Substitutions in a minibinder against an SCP2 domain-containing protein

The starting design is a 67-residue minibinder that sits against a largely helical, methionine-rich patch of an SCP2 domain-containing protein from Chloroflexota. Nothing here is measured in a lab: every structure and outcome is a computed prediction.

Target sequence: MPKEELCMSIPFPSDQWIKAMMEDLNHSSSYEEAAKNWEGDFVFVIEPGGKLDKPVRLYMDLWHGKCRNAYQIPDGEVVNSAFRLSGPVAVWKKVMTKQLDPMQAMMTGQLKLTGNMAMVMRNVRAAKELVESCTRIPTEFPL

Starting binder sequence: SFRERERRSLRRAMERRGIPPARRPQLLRALRFLLRRSPRVDAILDGMSYAEAFEVLETYYEVYVKQ

Folding the sequences together gives this model.
């Protein structure tokens, strides 16, 4: 039996994972429409839990319905972004698998947002499309 | 606090911003729905202008409540 099952899943969080998400978003007409007026890059901070021993920072440059760049931020590199969203990997998994609504996660503080909360709250459709993109990526969580 | 505002005060703010009378109950329903979901919503909305808060409520109504 070949081991293709392991090769088909992408570890989250990782550089490979966030690049796969960029590829998916850039081929999503529903995301493009929902986020057509959006201007603002993100740093996502995945805090330790389960088998994840150290925090991982992921970057996405979200602009006018496209993701213009995405990568794992190297340790020690300073990246300034319009938004920063942080929380434990277990919470990220719940949001990414549609077990926890992303807006609710932010409003309850389970994911902590730095940046213009009003702007994010006005863009619920784009947030839901980001989660839909997550569900399309075959993902292995460190839990 | 946004939840503590008198119904009359919110009504006057909606009127000043030209929100049609038919939409005003919809925004209040969205507000009640949001407040039931998180105790932090009051503080989050209170940190916004009325213009921003009403846009949030309108969006939330359309996405989560209108059903």

The binder's second and third helices and their connecting loop gather around target Met107. Its fourth helix lies along target Ala118, Met121, Arg122 and Val124, with binder Tyr64 hydrogen-bonding to target Asp101. Each step alters the baseline, meaning the best binder so far.

1. Would p.Leu34Ala with p.Arg40Val make the binder better? Both original residues rest on target Met107, and the arginine also touches target Thr108 and hydrogen-bonds to the Met106 backbone. Prediction: probably not; it looks worse. The variant cannot be placed reliably. Shorter side chains may cover the patch less well, but neither substitution can be singled out.

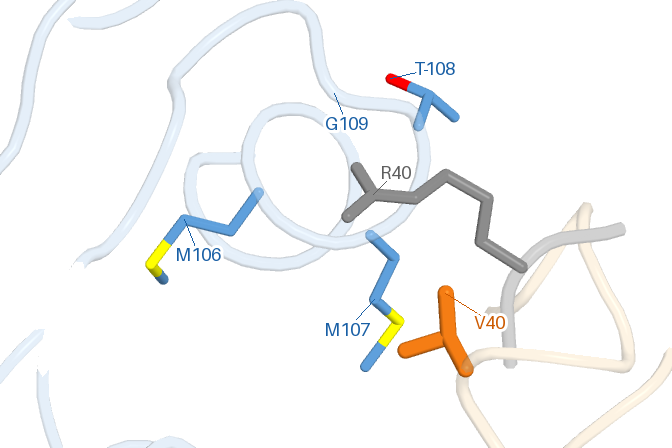
Binder p.Arg40Val is shown with the old side chain gray, the new one orange, and target Met106, Met107, Thr108 and Gly109 blue. Here and below, any dashes link polar atoms that lie close in one sampled model; the description keeps to bonds found in a majority of the models.

2. Would p.Arg37Lys with p.Val56Ile be preferred over the baseline? Binder Arg37 lies against target Gln104 and hydrogen-bonds to its backbone, while binder Val56 touches target Met121. Prediction: no, the baseline is expected to bind better. Both changes are conservative, yet the binding arrangement becomes uncertain, leaving no contacts to explain the loss.

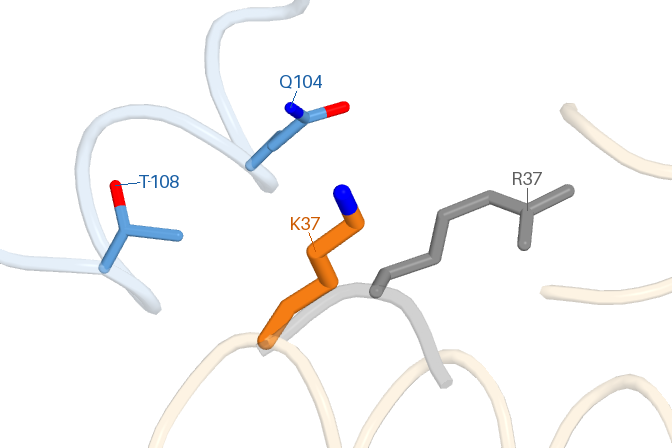
Binder p.Arg37Lys appears beside target Gln104 and Thr108.

3. Does p.Leu34Tyr with p.Ser38Leu lose or gain affinity? Both original residues touch target Met107, and the serine, in the loop, hydrogen-bonds to its backbone. Prediction: it loses modelled affinity. No dependable pose emerges, so crowding by the larger side chains is only a guess.

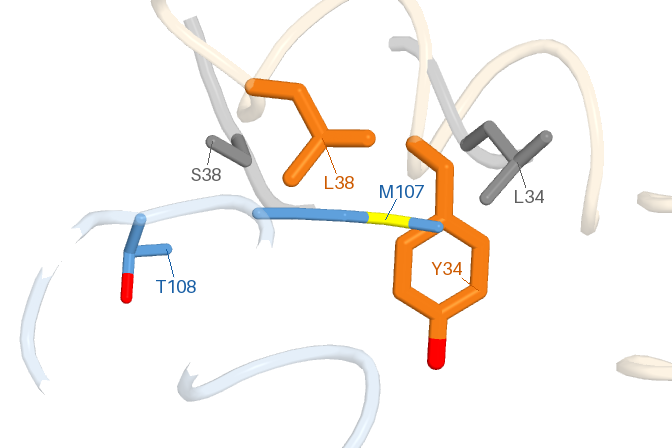
Binder p.Leu34Tyr and p.Ser38Leu appear with target Met107 and Thr108.

4. Would p.Leu34Phe alone improve the binder? The leucine meets target Met107 from the second helix. Prediction: probably not; it looks worse. Its placement is uncertain. Since phenylalanine is also hydrophobic, leucine's size and shape may be what suit this position.

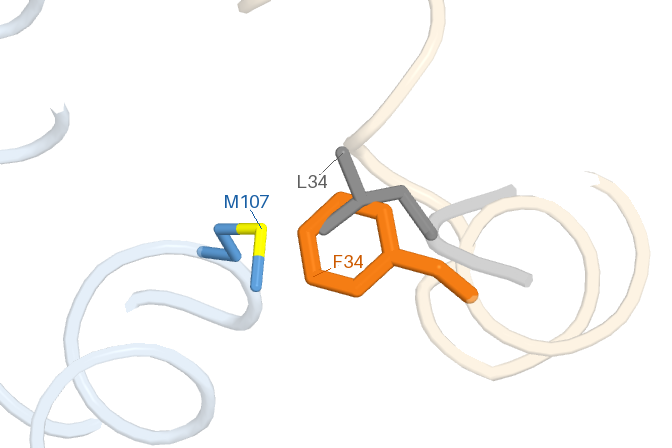
Binder p.Leu34Phe is drawn beside target Met107.

5. Would p.Val63Trp engage the target better than the baseline? This fourth-helix valine nestles against target Val124, Arg125 and Lys128. Prediction: no, the baseline is computed to bind better. The new contacts cannot be trusted, but the large indole ring may not fit where valine does.

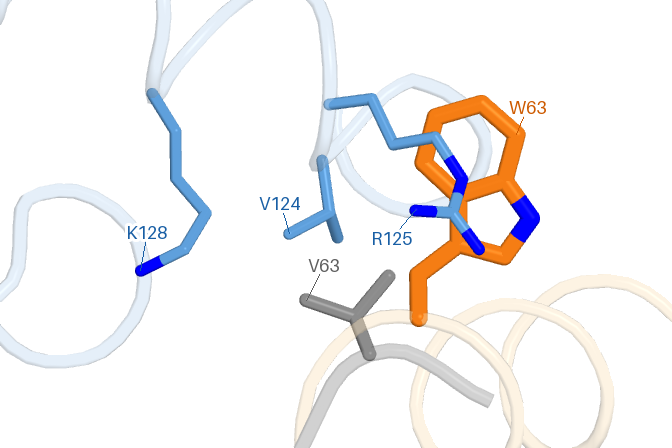
Binder p.Val63Trp, overlaid on the earlier design's pose, appears with target Val124, Arg125 and Lys128.

6. Does affinity fall or rise with p.Arg40Val and p.Glu62Thr? Binder Arg40 contacts target Met106, Met107 and Thr108, whereas binder Glu62 only grazes target Arg125. Prediction: expected affinity falls. There is no reliable pose. The arginine replacement, shared with step 1, is a suspect, although it is never tested alone.

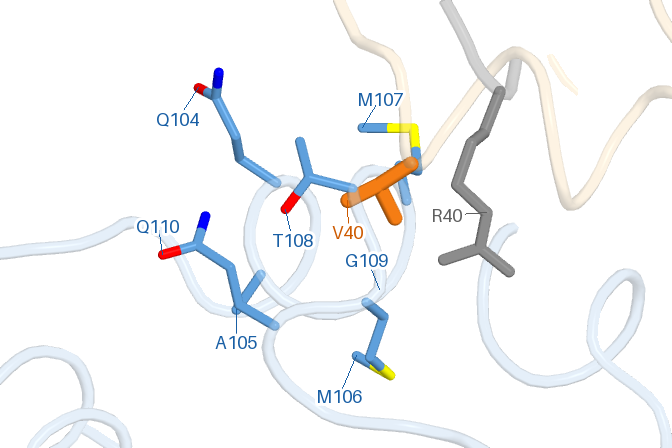
Binder p.Arg40Val, overlaid on the earlier design's pose, appears with target Gln104 through Gln110.

7. Would p.Val56Ser make the binder better? The valine, in the fourth helix, leans on target Met121. Prediction: probably not; it looks worse. The complex is too uncertain to inspect, but a small polar serine is plausibly a poor partner for methionine.

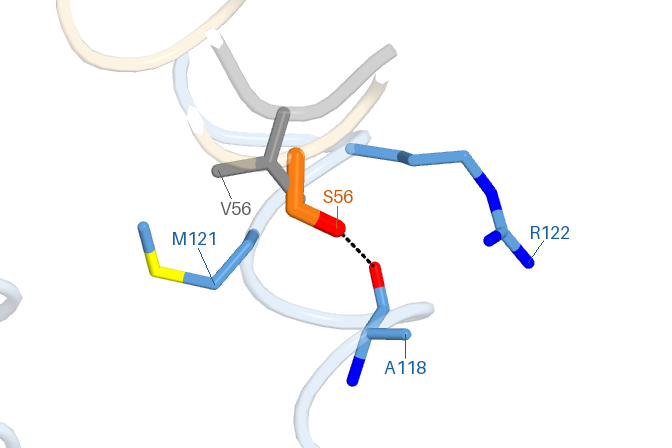
Binder p.Val56Ser is shown with target Ala118, Met121 and Arg122.

8. Would p.Arg37Met be preferred over the baseline? The second-helix arginine touches target Gln104 and bonds to its backbone. Prediction: yes, it is expected to bind better, and it becomes the baseline. The methionine gives up the hydrogen bond but lies against target Met103, Gln104 and Met107. A long, flexible, nonpolar side chain seems well matched to this greasy surface.

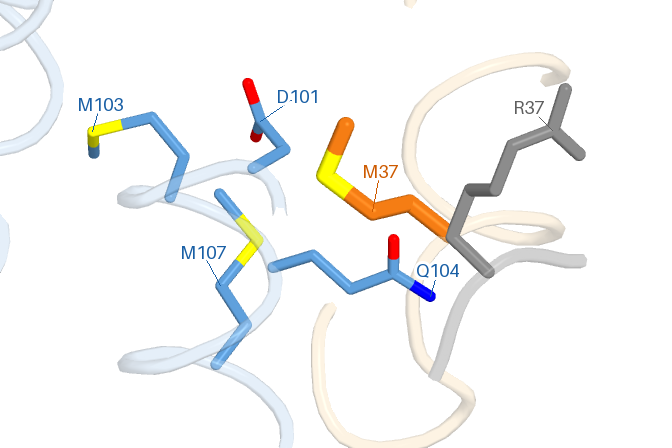
Binder p.Arg37Met appears with target Asp101, Met103, Gln104 and Met107.

9. Does p.Met37Thr lose or gain affinity? The methionine spans target Met103, Gln104 and Met107. Prediction: it loses modelled affinity, so methionine stays. Threonine only brushes target Gln104 and Thr108, and binder Ser38 stops packing against target Met107, although binder Glu52 picks up target Ala118. Threonine is probably too short and polar to cover the patch.

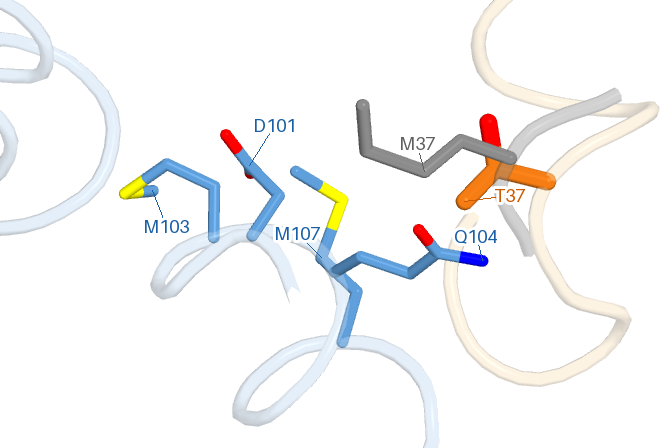
Binder p.Met37Thr appears with target Asp101, Met103, Gln104 and Met107.

10. Would p.Tyr60Phe improve the binder? This fourth-helix tyrosine sits among target Met103, Met107, Met121 and Val124. Prediction: probably, yes, and it is carried forward. Phenylalanine keeps the same neighbors, while binder Thr59 gains a hydrogen bond to the backbone of target Arg122. Removing the hydroxyl likely spares the cost of burying a polar group in nonpolar surroundings.

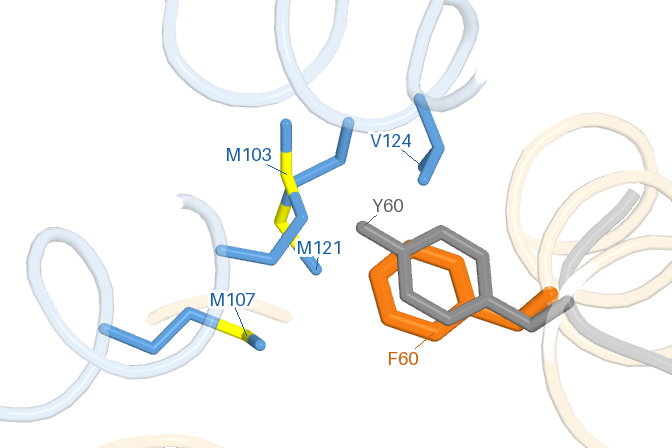
Binder p.Tyr60Phe is drawn among target Met103, Met107, Met121 and Val124.

11. Would p.Ile44Tyr with p.Ala53Ile be preferred for engaging the target? Binder Ile44, in the third helix, touches target Met107 and Met121; binder Ala53, in the fourth, has no lasting target contact. Prediction: yes, the pair is computed to bind better, and both are kept. The tyrosine retains those neighbors, reaches target Met117 and hydrogen-bonds to the Met107 backbone. Binder Leu34 now meets target Met121. The ring's reach may explain the gain, but the new isoleucine, still without a stable target contact, could help indirectly.

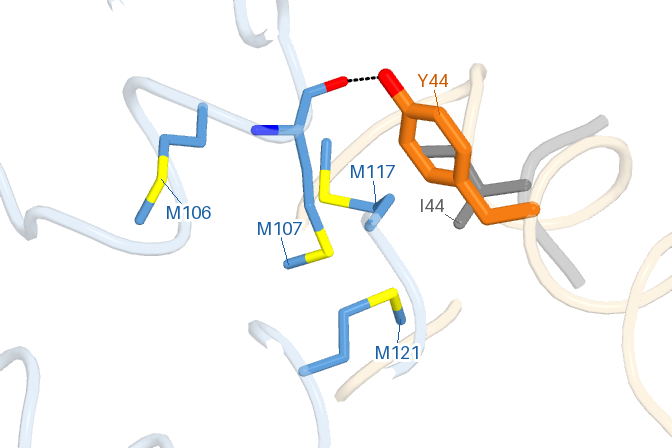
Binder p.Ile44Tyr appears with target Met106, Met107, Met117 and Met121.

12. Does affinity fall or rise with p.Arg40Lys? In this baseline, the third-helix arginine rests on target Thr108. Prediction: expected affinity is about the same, and arginine stays. Lysine only skims target Met107, Thr108 and Gly109, suggesting that either long, positively charged side chain serves here.

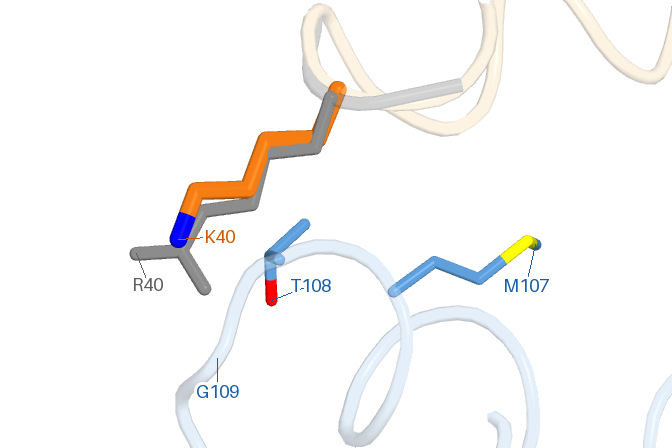
Binder p.Arg40Lys is shown beside target Met107, Thr108 and Gly109.

13. Would p.Ser38Ile make the binder better? The loop serine touches target Met107 and Thr108 and hydrogen-bonds to the Met107 backbone. Prediction: probably not; it looks far worse. Isoleucine keeps only the packing against target Met107. Binder Leu34 loses target Met107 and Met121, and binder Met37 loses target Met103. A bulky, branched residue in this loop may push its neighbors out of place.

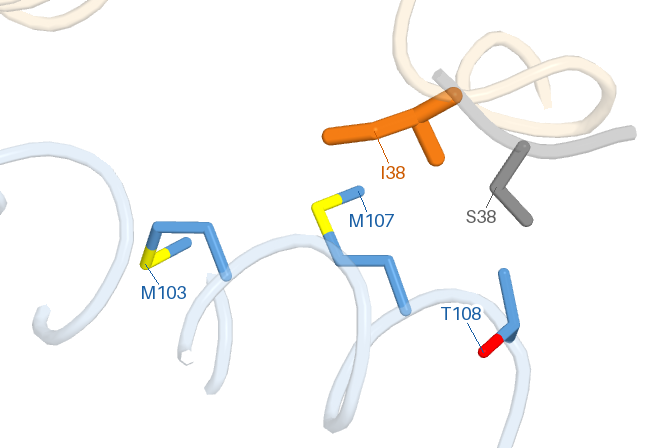
Binder p.Ser38Ile appears with target Met103, Met107 and Thr108.

14. Would p.Glu55Ala be preferred over the baseline? The fourth-helix glutamate lies against target Arg122 and forms a salt bridge with it. Prediction: no, neither is expected to bind appreciably better, so glutamate stays. Alanine still touches that arginine, and binder Thr59 now packs against it too. The salt bridge apparently adds little, perhaps because water competes for both charges.

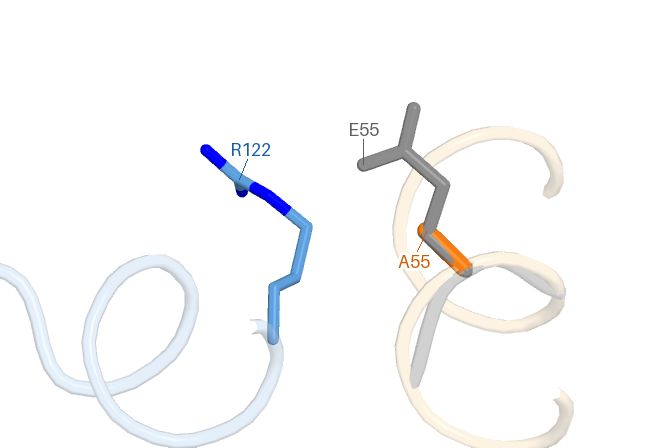
Binder p.Glu55Ala is drawn beside target Arg122.

15. Does p.Met37Gly with p.Tyr44Leu lose or gain affinity? The methionine covers target Met103, Gln104 and Met107; the tyrosine meets target Met107, Met117 and Met121 and bonds to the Met107 backbone. Prediction: modelled affinity drops sharply. Glycine holds no lasting contact, and leucine keeps only target Met117. Binder Ser38 loses its packing on target Met107 and Thr108, and binder Val63 loses target Lys128, although binder Val41 gains target Met107. Reduced coverage of the methionines is the likely cause, with each substitution's share unknown.

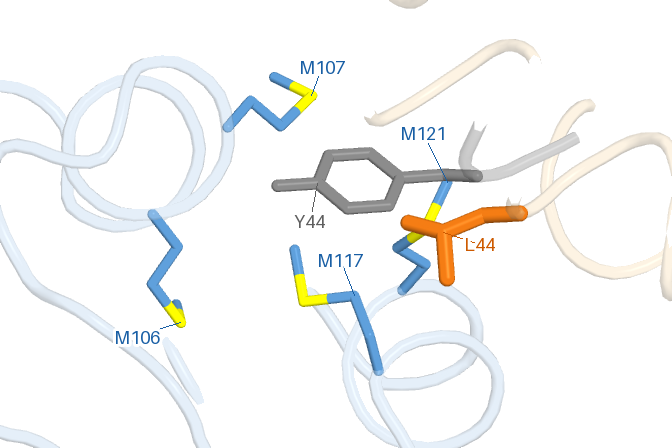
Binder p.Tyr44Leu appears with target Met106, Met107, Met117 and Met121.

16. Would p.Ser38Gly with p.Thr59Ser improve the binder? Binder Ser38 touches target Met107 and Thr108 and bonds to the Met107 backbone; binder Thr59, in the fourth helix, touches target Val124 and bonds to the Arg122 backbone. Prediction: probably, yes, and both enter the baseline. Glycine hardly meets the target, but binder Pro39 now rests on target Thr108. Binder Arg40 leaves that threonine to pack against target Met107 and form a backbone-to-backbone hydrogen bond with it. The new serine touches target Arg122 and bonds to the Arg122 and Val124 backbones. Binder Tyr44 loses its hydrogen bond, and binder Glu52 its salt bridge to target Arg122. Glycine may let the loop settle more comfortably, though neither substitution is isolated.

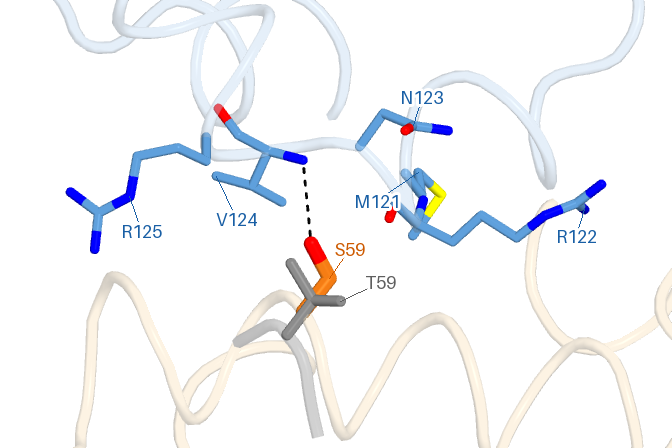
Binder p.Thr59Ser is shown with target Met121 through Arg125.

17. Would p.Ser59Ala engage the target better than the baseline? The serine touches target Arg122 and bonds to the Arg122 and Val124 backbones. Prediction: no, computed binding is about the same, and serine stays. Alanine still touches target Arg122 without the hydrogen bonds, while binder Tyr64 loses target Met103. Those bonds therefore seem dispensable.

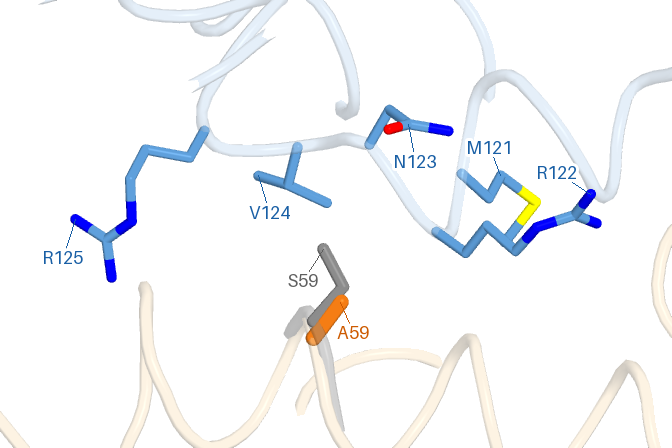
Binder p.Ser59Ala is shown with target Met121 through Arg125.

The best design overall comes from step 16 and is predicted to be far better than the start. It carries p.Arg37Met, p.Ser38Gly, p.Ile44Tyr, p.Ala53Ile, p.Thr59Ser and p.Tyr60Phe.

Final binder sequence: SFRERERRSLRRAMERRGIPPARRPQLLRALRFLLRMGPRVDAYLDGMSYAEIFEVLESFYEVYVKQ

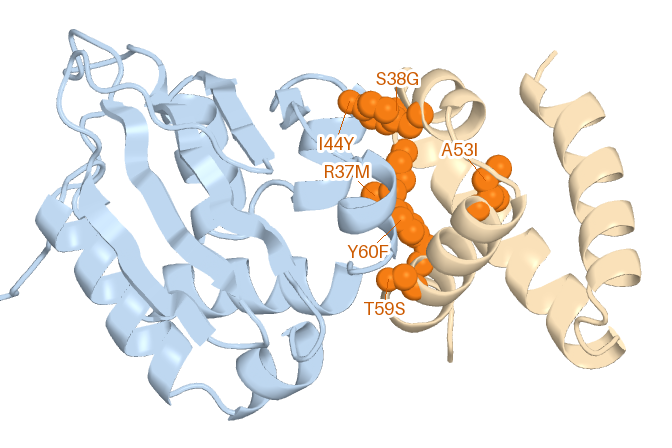
The whole final complex shows the target in pale blue, the binder in pale orange, and side chains that differ from the start as orange spheres.

For this target, the predictions favor well-fitted nonpolar coverage of its Met103, Met107, Met117, Met121 and Val124. The clearest binder preferences are flexible methionine at position 37 and phenylalanine at 60. Tyrosine at 44 with isoleucine at 53, and glycine at 38 with serine at 59, are favored as pairs, though alanine serves about equally at 59. Binder Leu34, Val56 and Val63 look worth keeping as modest hydrophobic side chains, along with arginine or lysine at 40. Binder Tyr64 keeps its bond to target Asp101 but is untested.

The predictions disfavor bulk at binder position 38, aromatic rings at 34 or 63, a short side chain at 37 and a small polar one at 56. They place little weight on the salt bridge from position 55 or the hydrogen bonds from 59.